Engineer: The target is a eukaryotic Fe(II)-requiring acireductone dioxygenase, possibly one domain of it: MYISLDKEQIKIFFEEHLHLDDEIRYILDGSGYFDVRDKEDKWIRMYMEKGDMITLPAGIYHRFTLDENNYVKAMRLFVGEPVWTPYNRPADQFEARQKYVHSLAQTA

The starting design is a 93-residue minibinder: SDEERMEKILEQIKKLGKKNGIEVKIDLNASPEELAKSFREVRDQIAKKVKEGKLSKWTTMFLLAYLGILAVTYSPDYDVKFNVGNYTIEIER

Predicted complex (target, then binder):
């Protein structure tokens, strides 16, 4: 379940998606690539390794993949039910997405 | 090093706790039993503030994240899954 990602789970994580709830992730061990969209809808690739922490606001489009080491162990803190639910893009109908986009305009 | 990372995490939770009326008393060199007690005491203070509506969402999330990192690192039970209100910490492996 959590030791390594199988082929199908890797595909799911790499499909661009959003979640409806805020999350914090911290890399306990291993590494991987975390891609997020910037204000111009361009990919920013972040290499994350042991000790790195990232916040994921609800509604941010993102994706994740392992590097050549093919291993990650992460802690995830989130709000709501402990069920990981990706909503693949396009997912602009969700209130969480609309609020996120609005917040980008206010912080600029 | 792992020790340096955890000392920095401890500094962060102490700083954020103090700003929000939460007293963080954790001795990373204490026995596993004393550490577990310390983690529970901090968790209970956070839960009380959440119930009282005295913490913002992001403050709560960071406090719980720092606590969870310490607990996973120093807990004899690596399966650290706990809830405070509607917040959940989970380990992905």
């Amino acid at each position: 379940m959590y030791i390594s990602l199988d082929k199908e789970q890797i595909k799911i994580f790499f499909e661009e998606h959003l979640h409806l709830d805020d999350e914090i992730r911290y890399i306990l061990d291993g590494s991987g690539y975390f891609d997020v969209r910037d204000k111009e809808d361009k990919w920013i690739r972040m290499y994350m390794e042991k000790g790195d922490m990232i916040t994921l606001p609800a509604g941010i489009y993102h994706r994740f993949t392992l590097d050549e080491n093919n291993y990650v162990k992460a802690m995830r803190l989130f709000v709501g039910e402990p069920v990981w639910t990706p909503y693949n893009r396009p997912a602009d109908q969700f209130e969480a997405r609309q609020k996120y986009v609005h917040s980008l305009a206010q912080t600029a | 090093s792992d020790e340096e990372r955890m000392e920095k995490i401890l500094e962060q939770i102490k700083k954020l706790g103090k700003k929000n009326g939460i007293e963080v008393k954790i001795d990373l060199n204490a026995s596993p039993e004393e550490l577990a007690k310390s983690f529970r005491e901090v968790r209970d203070q956070i839960a009380k503030k959440v119930k009282e509506g005295k913490l913002s969402k992001w403050t709560t999330m960071f406090l719980l994240a720092y606590l969870g990192i310490l607990a996973v690192t120093y807990s004899p039970d690596y399966d650290v899954k706990f809830n405070v209100g509607n917040y959940t910490i989970e380990i992905e492996r």

How does it sit?

Analyst: Every structure and outcome here is a computed prediction, with nothing measured. The binder's third helix lays Trp58, Met61, Phe62, Tyr66 and Ile69 across a largely nonpolar sheet surface that includes the target's Ile24, Met53, Met75 and Leu77. Binder residues 86 to 92 run alongside a target strand, making backbone hydrogen bonds to its Ala74, Arg76 and Phe78 and to Gly80 just beyond. This design is the first parent.

Engineer: Is it a worse binder after Phe62 to Ser, Asn86 to Glu and Glu90 to Lys?

Analyst: Yes, it is predicted to bind worse. Ser62 gives up the ring's contacts with target Ile24, Met53 and Thr55. Lys90 keeps its backbone bond to target Arg76 but loses the salt bridge, while Glu86 preserves the bond to target Gly80. Either loss could explain the drop.

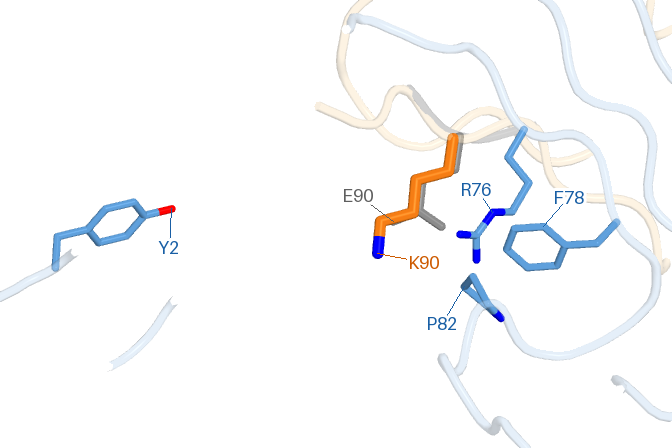
Glu90 to Lys, with the old side chain gray, the new one orange, and target residues including Arg76 and Phe78 blue. These views use one predicted model apiece and draw its polar contacts as dashes; some don't hold up in repeat predictions, and the text doesn't count them.

Engineer: Does a mutant with Ile91 to Val and Arg93 to Gln retain, exceed or fall short of the parent's binding?

Analyst: It exceeds it in the prediction and becomes the parent. Arg93 rested against target Tyr2; Gln93 makes backbone hydrogen bonds to target Ile3 and Leu5. Val91 trades target Met75 for Tyr2 and Lys73. Pairing with another target strand probably secures the binder's tail, though neither mutation can take sole credit.

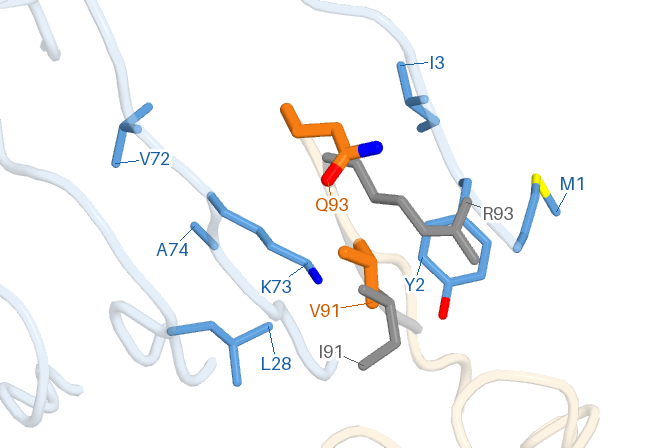
Ile91 to Val and Arg93 to Gln beside target Tyr2, Ile3, Leu28 and Lys73.

Engineer: Is the binder improved by Phe62 to Tyr and Asn86 to Gly?

Analyst: It appears not; modelled binding worsens. Tyr62 still meets target Ile24 and Met53 but loses Thr55, and Gly86 keeps its backbone bond. The hydroxyl may fit poorly, or glycine may loosen the loop.

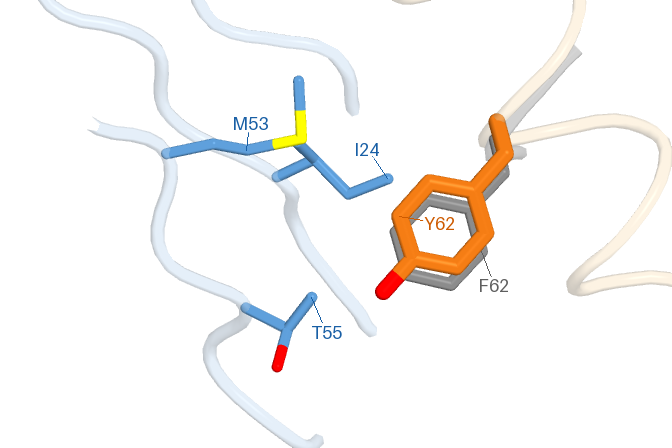
Phe62 to Tyr with target Ile24, Met53 and Thr55.

Engineer: Would Tyr66 to Arg with Ile69 to Leu bind weaker or stronger?

Analyst: Far weaker, by prediction, with no reliable placement on the target. In the parent, Tyr66 covers target Met53, and Ile69 meets target Tyr26 and Met75. A charge or a different branching may disrupt that nonpolar patch.

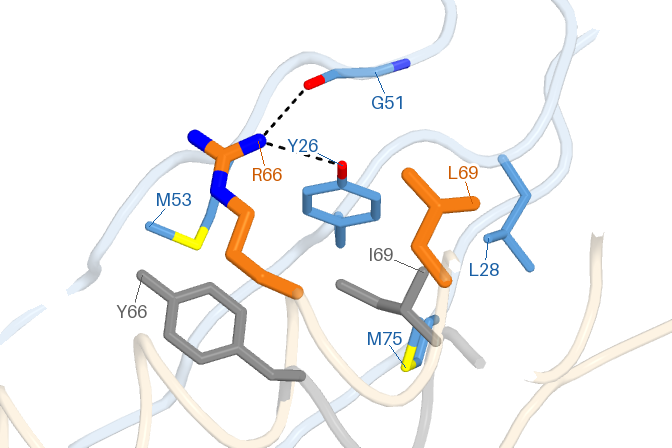
Tyr66 to Arg and Ile69 to Leu with target Tyr26, Met53 and Met75.

Engineer: How should a mutant with Arg5 to Lys, Lys57 to Trp and Glu90 to Gln rank?

Analyst: Far below the parent in predicted binding. Its position is too uncertain to read contacts from, but it lacks the charges that formed salt bridges with target Asp22 and Arg76, a plausible cause.

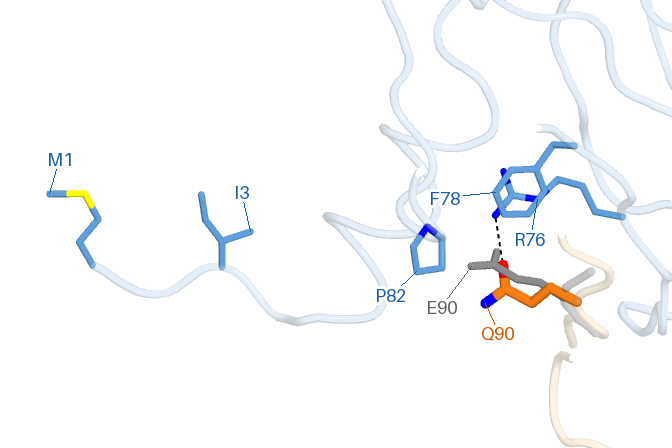
Glu90 to Gln with target Met1, Ile3, Arg76 and Phe78.

Engineer: Is binding worse after Lys19 to Glu, Gly68 to Ala and Glu92 to Ile?

Analyst: No, it is predicted to be better, and all three carry forward into the new parent. Ile92 gives up a salt bridge to target Arg76 but keeps the backbone bond to Ala74 and still lies against the target's Leu5, Phe13 and Arg76. That partly greasy site may prefer a hydrocarbon to a carboxylate. Glu19 has no lasting target contact and Ala68 only grazes target Met75, though alanine could steady the helix.

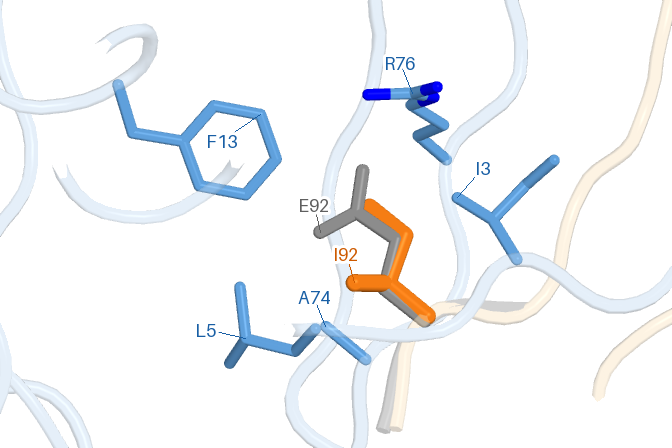
Glu92 to Ile among target Leu5, Phe13, Ala74 and Arg76.

Engineer: With Ile13 to Leu, Trp58 to Glu and Asn86 to Gly, does binding match, exceed or fall short of the parent's?

Analyst: It is expected to fall short. Trp58 spanned target Asp22, Ile24 and Thr55; Glu58 holds none of them and may be repelled by Asp22, whose salbridge partner, binder Lys57, also lets go. Leu13 stays off the interface, and Gly86 keeps its backbone bond but loses its packing against target Gly80.

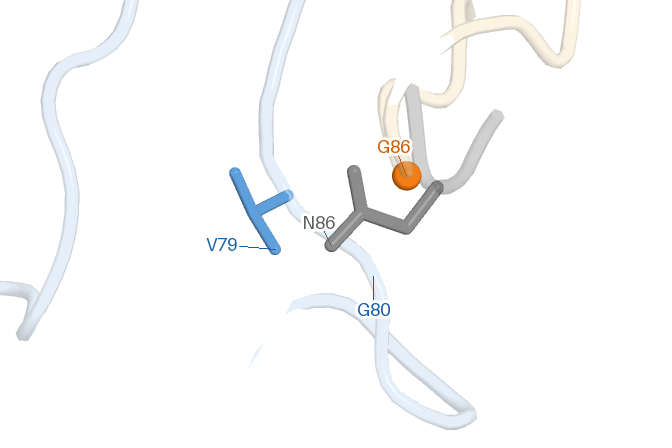
Asn86 to Gly beside target Val79 and Gly80.

Engineer: Do Leu64 to Tyr, Ala68 to Leu and Glu90 to Gln improve it?

Analyst: It appears not; computed binding worsens sharply. Gln90 replaces the salt bridge to target Arg76 with a hydrogen bond. The larger residues at 64 and 68 only brush the target, while binder Met61 loses target Leu77, so added bulk may also shift the helix.

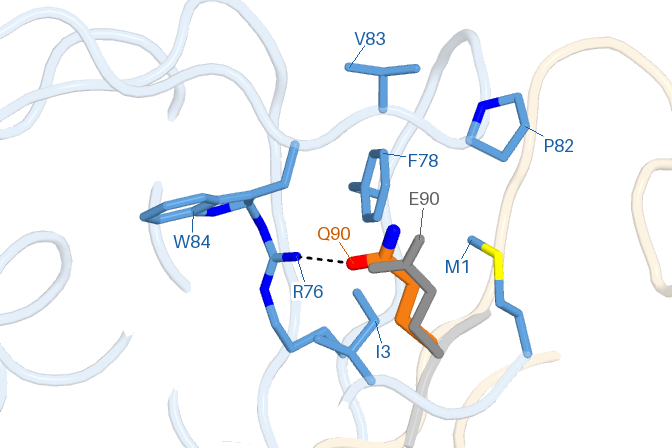
Glu90 to Gln with target Arg76, Phe78 and neighbouring residues.

Engineer: Would Tyr87 to Phe, Ile92 to Val and Gln93 to Tyr make it weaker or stronger?

Analyst: Weaker, the model suggests. Phe87 adds target Leu77, Val92 keeps the same partners, and Tyr93 keeps the backbone pairing but loses a hydrogen bond to target Tyr2. That loss or valine's smaller volume may matter, but the contacts offer no clear explanation.

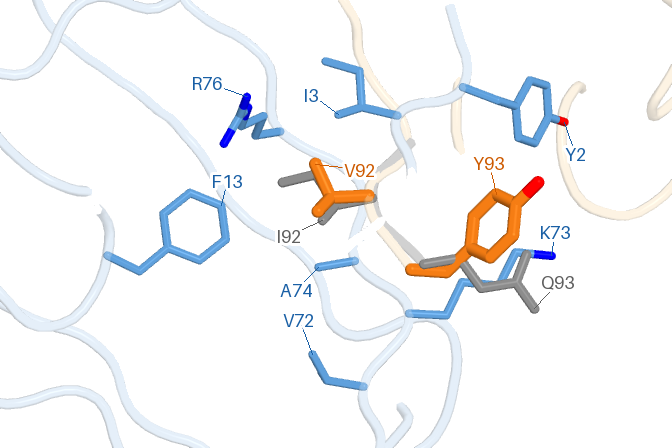
Ile92 to Val and Gln93 to Tyr with target Tyr2, Phe13, Lys73 and Arg76.

Engineer: Where does Val91 to Lys with Gln93 to Tyr rank?

Analyst: Far below the parent, as modelled. The parent's Val91 makes backbone bonds to target Met1 and Ile3, and its Gln93 to target Ile3 and Leu5. All of these disappear. Lys91 sits near the like charge of target Lys73, and Tyr93 moves toward target Phe13. Since Tyr93 kept its pairing in the previous mutant, the lysine is the likelier disruptor.

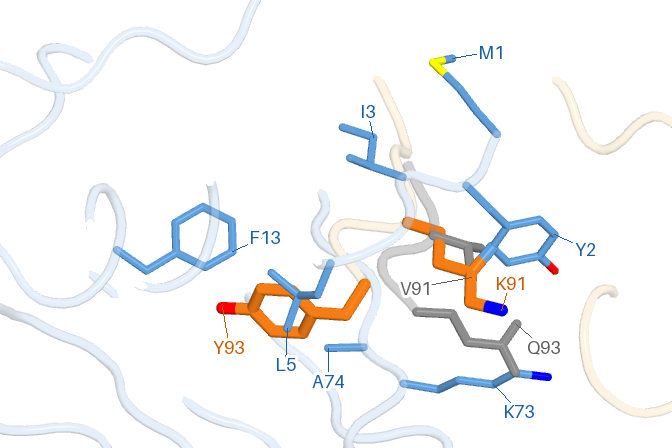
Val91 to Lys and Gln93 to Tyr with target Tyr2, Ile3, Phe13 and Lys73.

Engineer: Is it a worse binder after Arg5 to Leu, Ala65 to Ser and Asn86 to Gln?

Analyst: No, predicted binding is about the same, and the parent stays. Leu5 removes a positive charge beside target Lys50, Ser65 still touches target Ile24, and Gln86 keeps the backbone bond to target Gly80. The mutations may each be mild, or their effects may cancel.

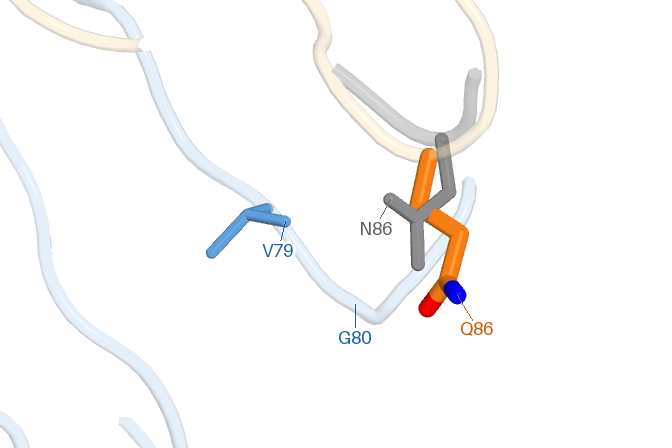
Asn86 to Gln beside target Val79 and Gly80.

Engineer: Does a mutant with Asp2 to Lys, Phe62 to Ala and Ala68 to Val retain, exceed or fall short of the parent's binding?

Analyst: It falls far short in the prediction, and no dependable complex emerges. Lys2 reverses the charge that paired with target Lys50, and Ala62 lacks the ring that covered target Ile24, Met53 and Thr55. Valine also suits helices less than alanine does, so all three could contribute.

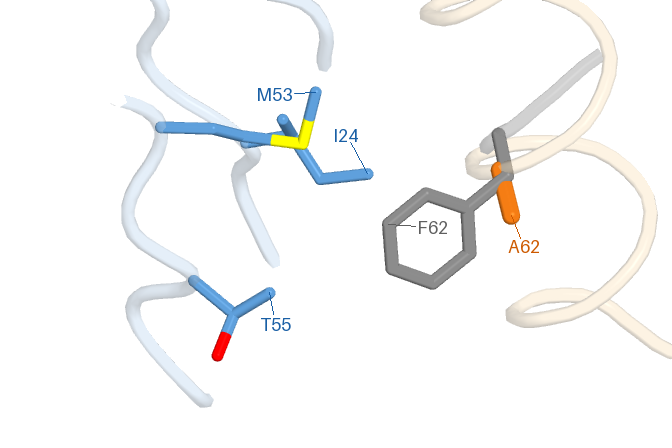
Phe62 to Ala with target Ile24, Met53 and Thr55.

Engineer: Is the binder improved by Leu64 to Tyr, Asp79 to Leu and Tyr87 to Phe?

Analyst: Apparently not; predicted binding declines. Tyr64 only skims target Leu77, which Phe87 now reaches. Leu79 gains contact with target Tyr2 as binder Gln93 stops packing against it. Those exchanges do not clearly explain the result.

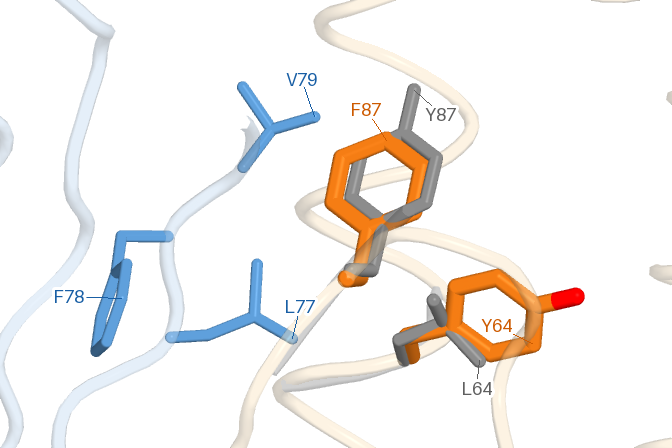
Leu64 to Tyr and Tyr87 to Phe near target Leu77, Phe78 and Val79.

Engineer: Would Lys57 to Tyr, Met61 to Leu and Ile89 to Tyr bind weaker or stronger?

Analyst: Weaker is the expectation. Tyr57 turns the salt bridge with target Asp22 into a hydrogen bond. Leu61 keeps target Leu77 but loses Asp22, Glu23 and Ile24, while Tyr89 keeps its predecessor's partners. Binder Trp58 also loses target Ile24, suggesting that this end of the helix sits less well.

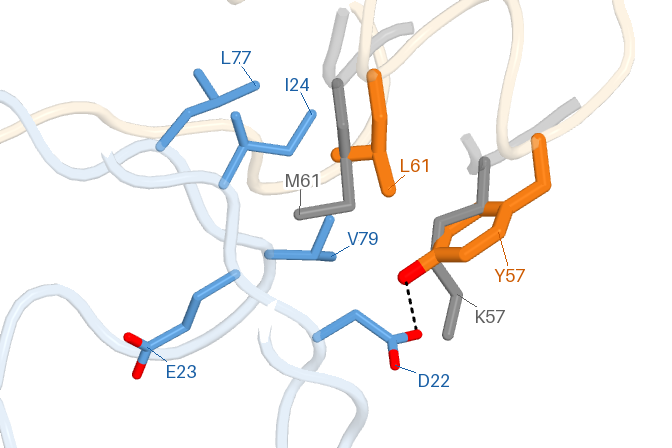
Lys57 to Tyr and Met61 to Leu with target Asp22, Ile24, Leu77 and Val79.

Engineer: How does Met61 to Leu with Thr88 to Ser rank?

Analyst: Below the parent in computed binding. Here Leu61 reaches target Asp22, Ile24 and Leu77 through Val79, and Ser88 keeps its hold on target Phe78. Binder Glu90 loses its packing against target Arg76, but the contacts explain little. Methionine's flexibility or threonine's preference for strands may be missed.

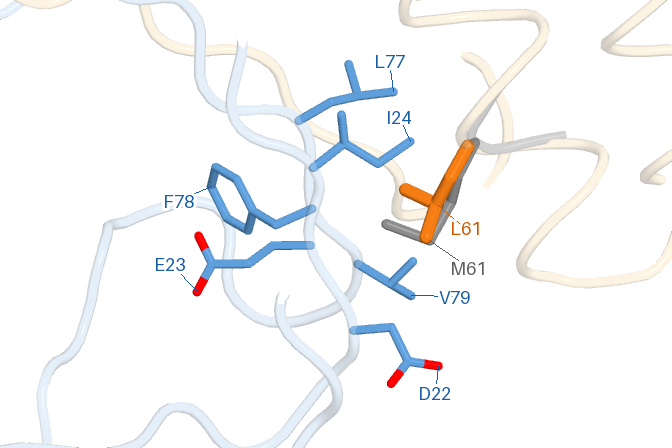
Met61 to Leu with target Asp22, Ile24, Leu77, Phe78 and Val79.

Engineer: Is binding worse after Ile69 to Thr, Glu90 to Gln and Val91 to Ser?

Analyst: Yes, it is predicted to be much worse, without a trustworthy bound arrangement. Polar groups replace the hydrocarbon that met target Tyr26 and Met75 from the helix and Tyr2 and Lys73 from the strand, and the charge facing target Arg76 goes. Both halves of the interface probably suffer.

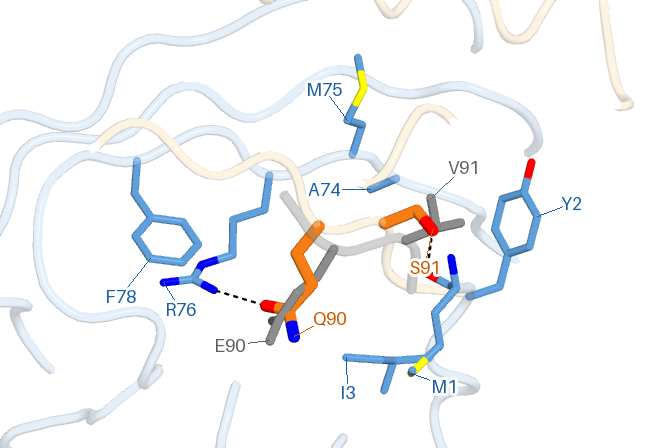
Glu90 to Gln and Val91 to Ser with target Met1, Tyr2, Ile3 and Arg76.

Engineer: With Phe62 to Ile, Ile89 to Val and Gln93 to Arg, does binding match, exceed or fall short of the parent's?

Analyst: It falls far short, as modelled. Ile62 only grazes target Ile24, so being nonpolar seems insufficient there. Val89 keeps its partners, but Arg93 retains only the backbone bond to target Ile3, perhaps repelled by target Lys73. Binder Val91 also loses its bond to target Met1.

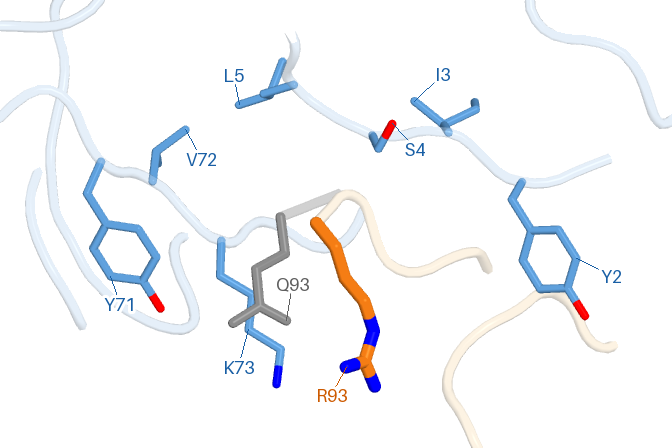
Gln93 to Arg with target Tyr2, Ile3, Leu5 and Lys73.

Engineer: Do Thr73 to Val and Gln93 to Asp improve the binder?

Analyst: It appears not; predicted binding worsens. Val73 loses a faint contact with target Leu28. Asp93 keeps its backbone bonds and still touches target Lys73, but forms no salt bridge and loses target Tyr2, possibly because it is shorter than glutamine.

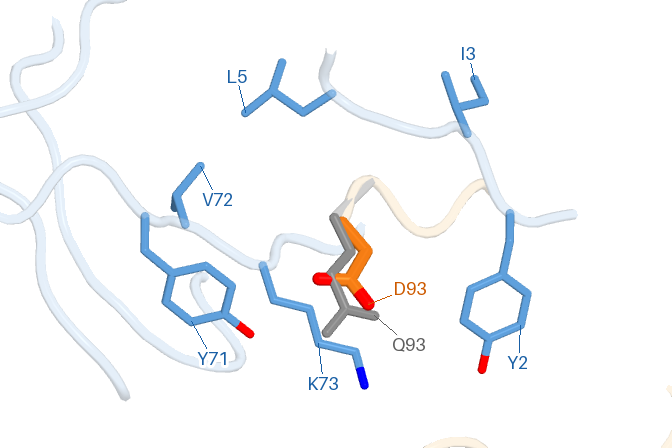
Gln93 to Asp with target Tyr2, Ile3, Leu5 and Lys73.

Engineer: Which design comes out best?

Analyst: The one carrying Lys19 to Glu, Gly68 to Ala, Ile91 to Val, Glu92 to Ile and Arg93 to Gln. Its interface is confidently modelled, and it is predicted to bind far better than the start: SDEERMEKILEQIKKLGKENGIEVKIDLNASPEELAKSFREVRDQIAKKVKEGKLSKWTTMFLLAYLAILAVTYSPDYDVKFNVGNYTIEVIQ

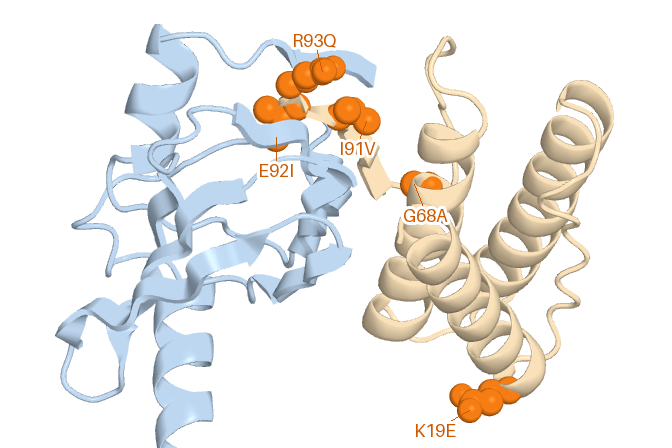
The final complex, with the target pale blue, the binder pale orange and side chains that differ from the start as orange spheres.

Engineer: What does this target want from a binder?

Analyst: The mutations come in groups, so single-position preferences are inferences. The predictions favor a binder strand paired with both the target's 74 to 80 stretch and its N-terminal strand. Along it they favor Glu90 facing target Arg76, a compact nonpolar Val91, Ile92 against target Leu5 and Phe13, and a neutral Gln93 that hydrogen bonds to target Tyr2.

On the binder's helix they favor aromatic Trp58, Phe62 and Tyr66, flexible Met61 and nonpolar Ile69 over the sheet, with Lys57 paired to target Asp22 and a small residue at 68. They disfavor shrinking those rings, putting charge on that nonpolar face, removing the negative charge at binder position 90, and placing positive residues at 91 or 93 near target Lys73.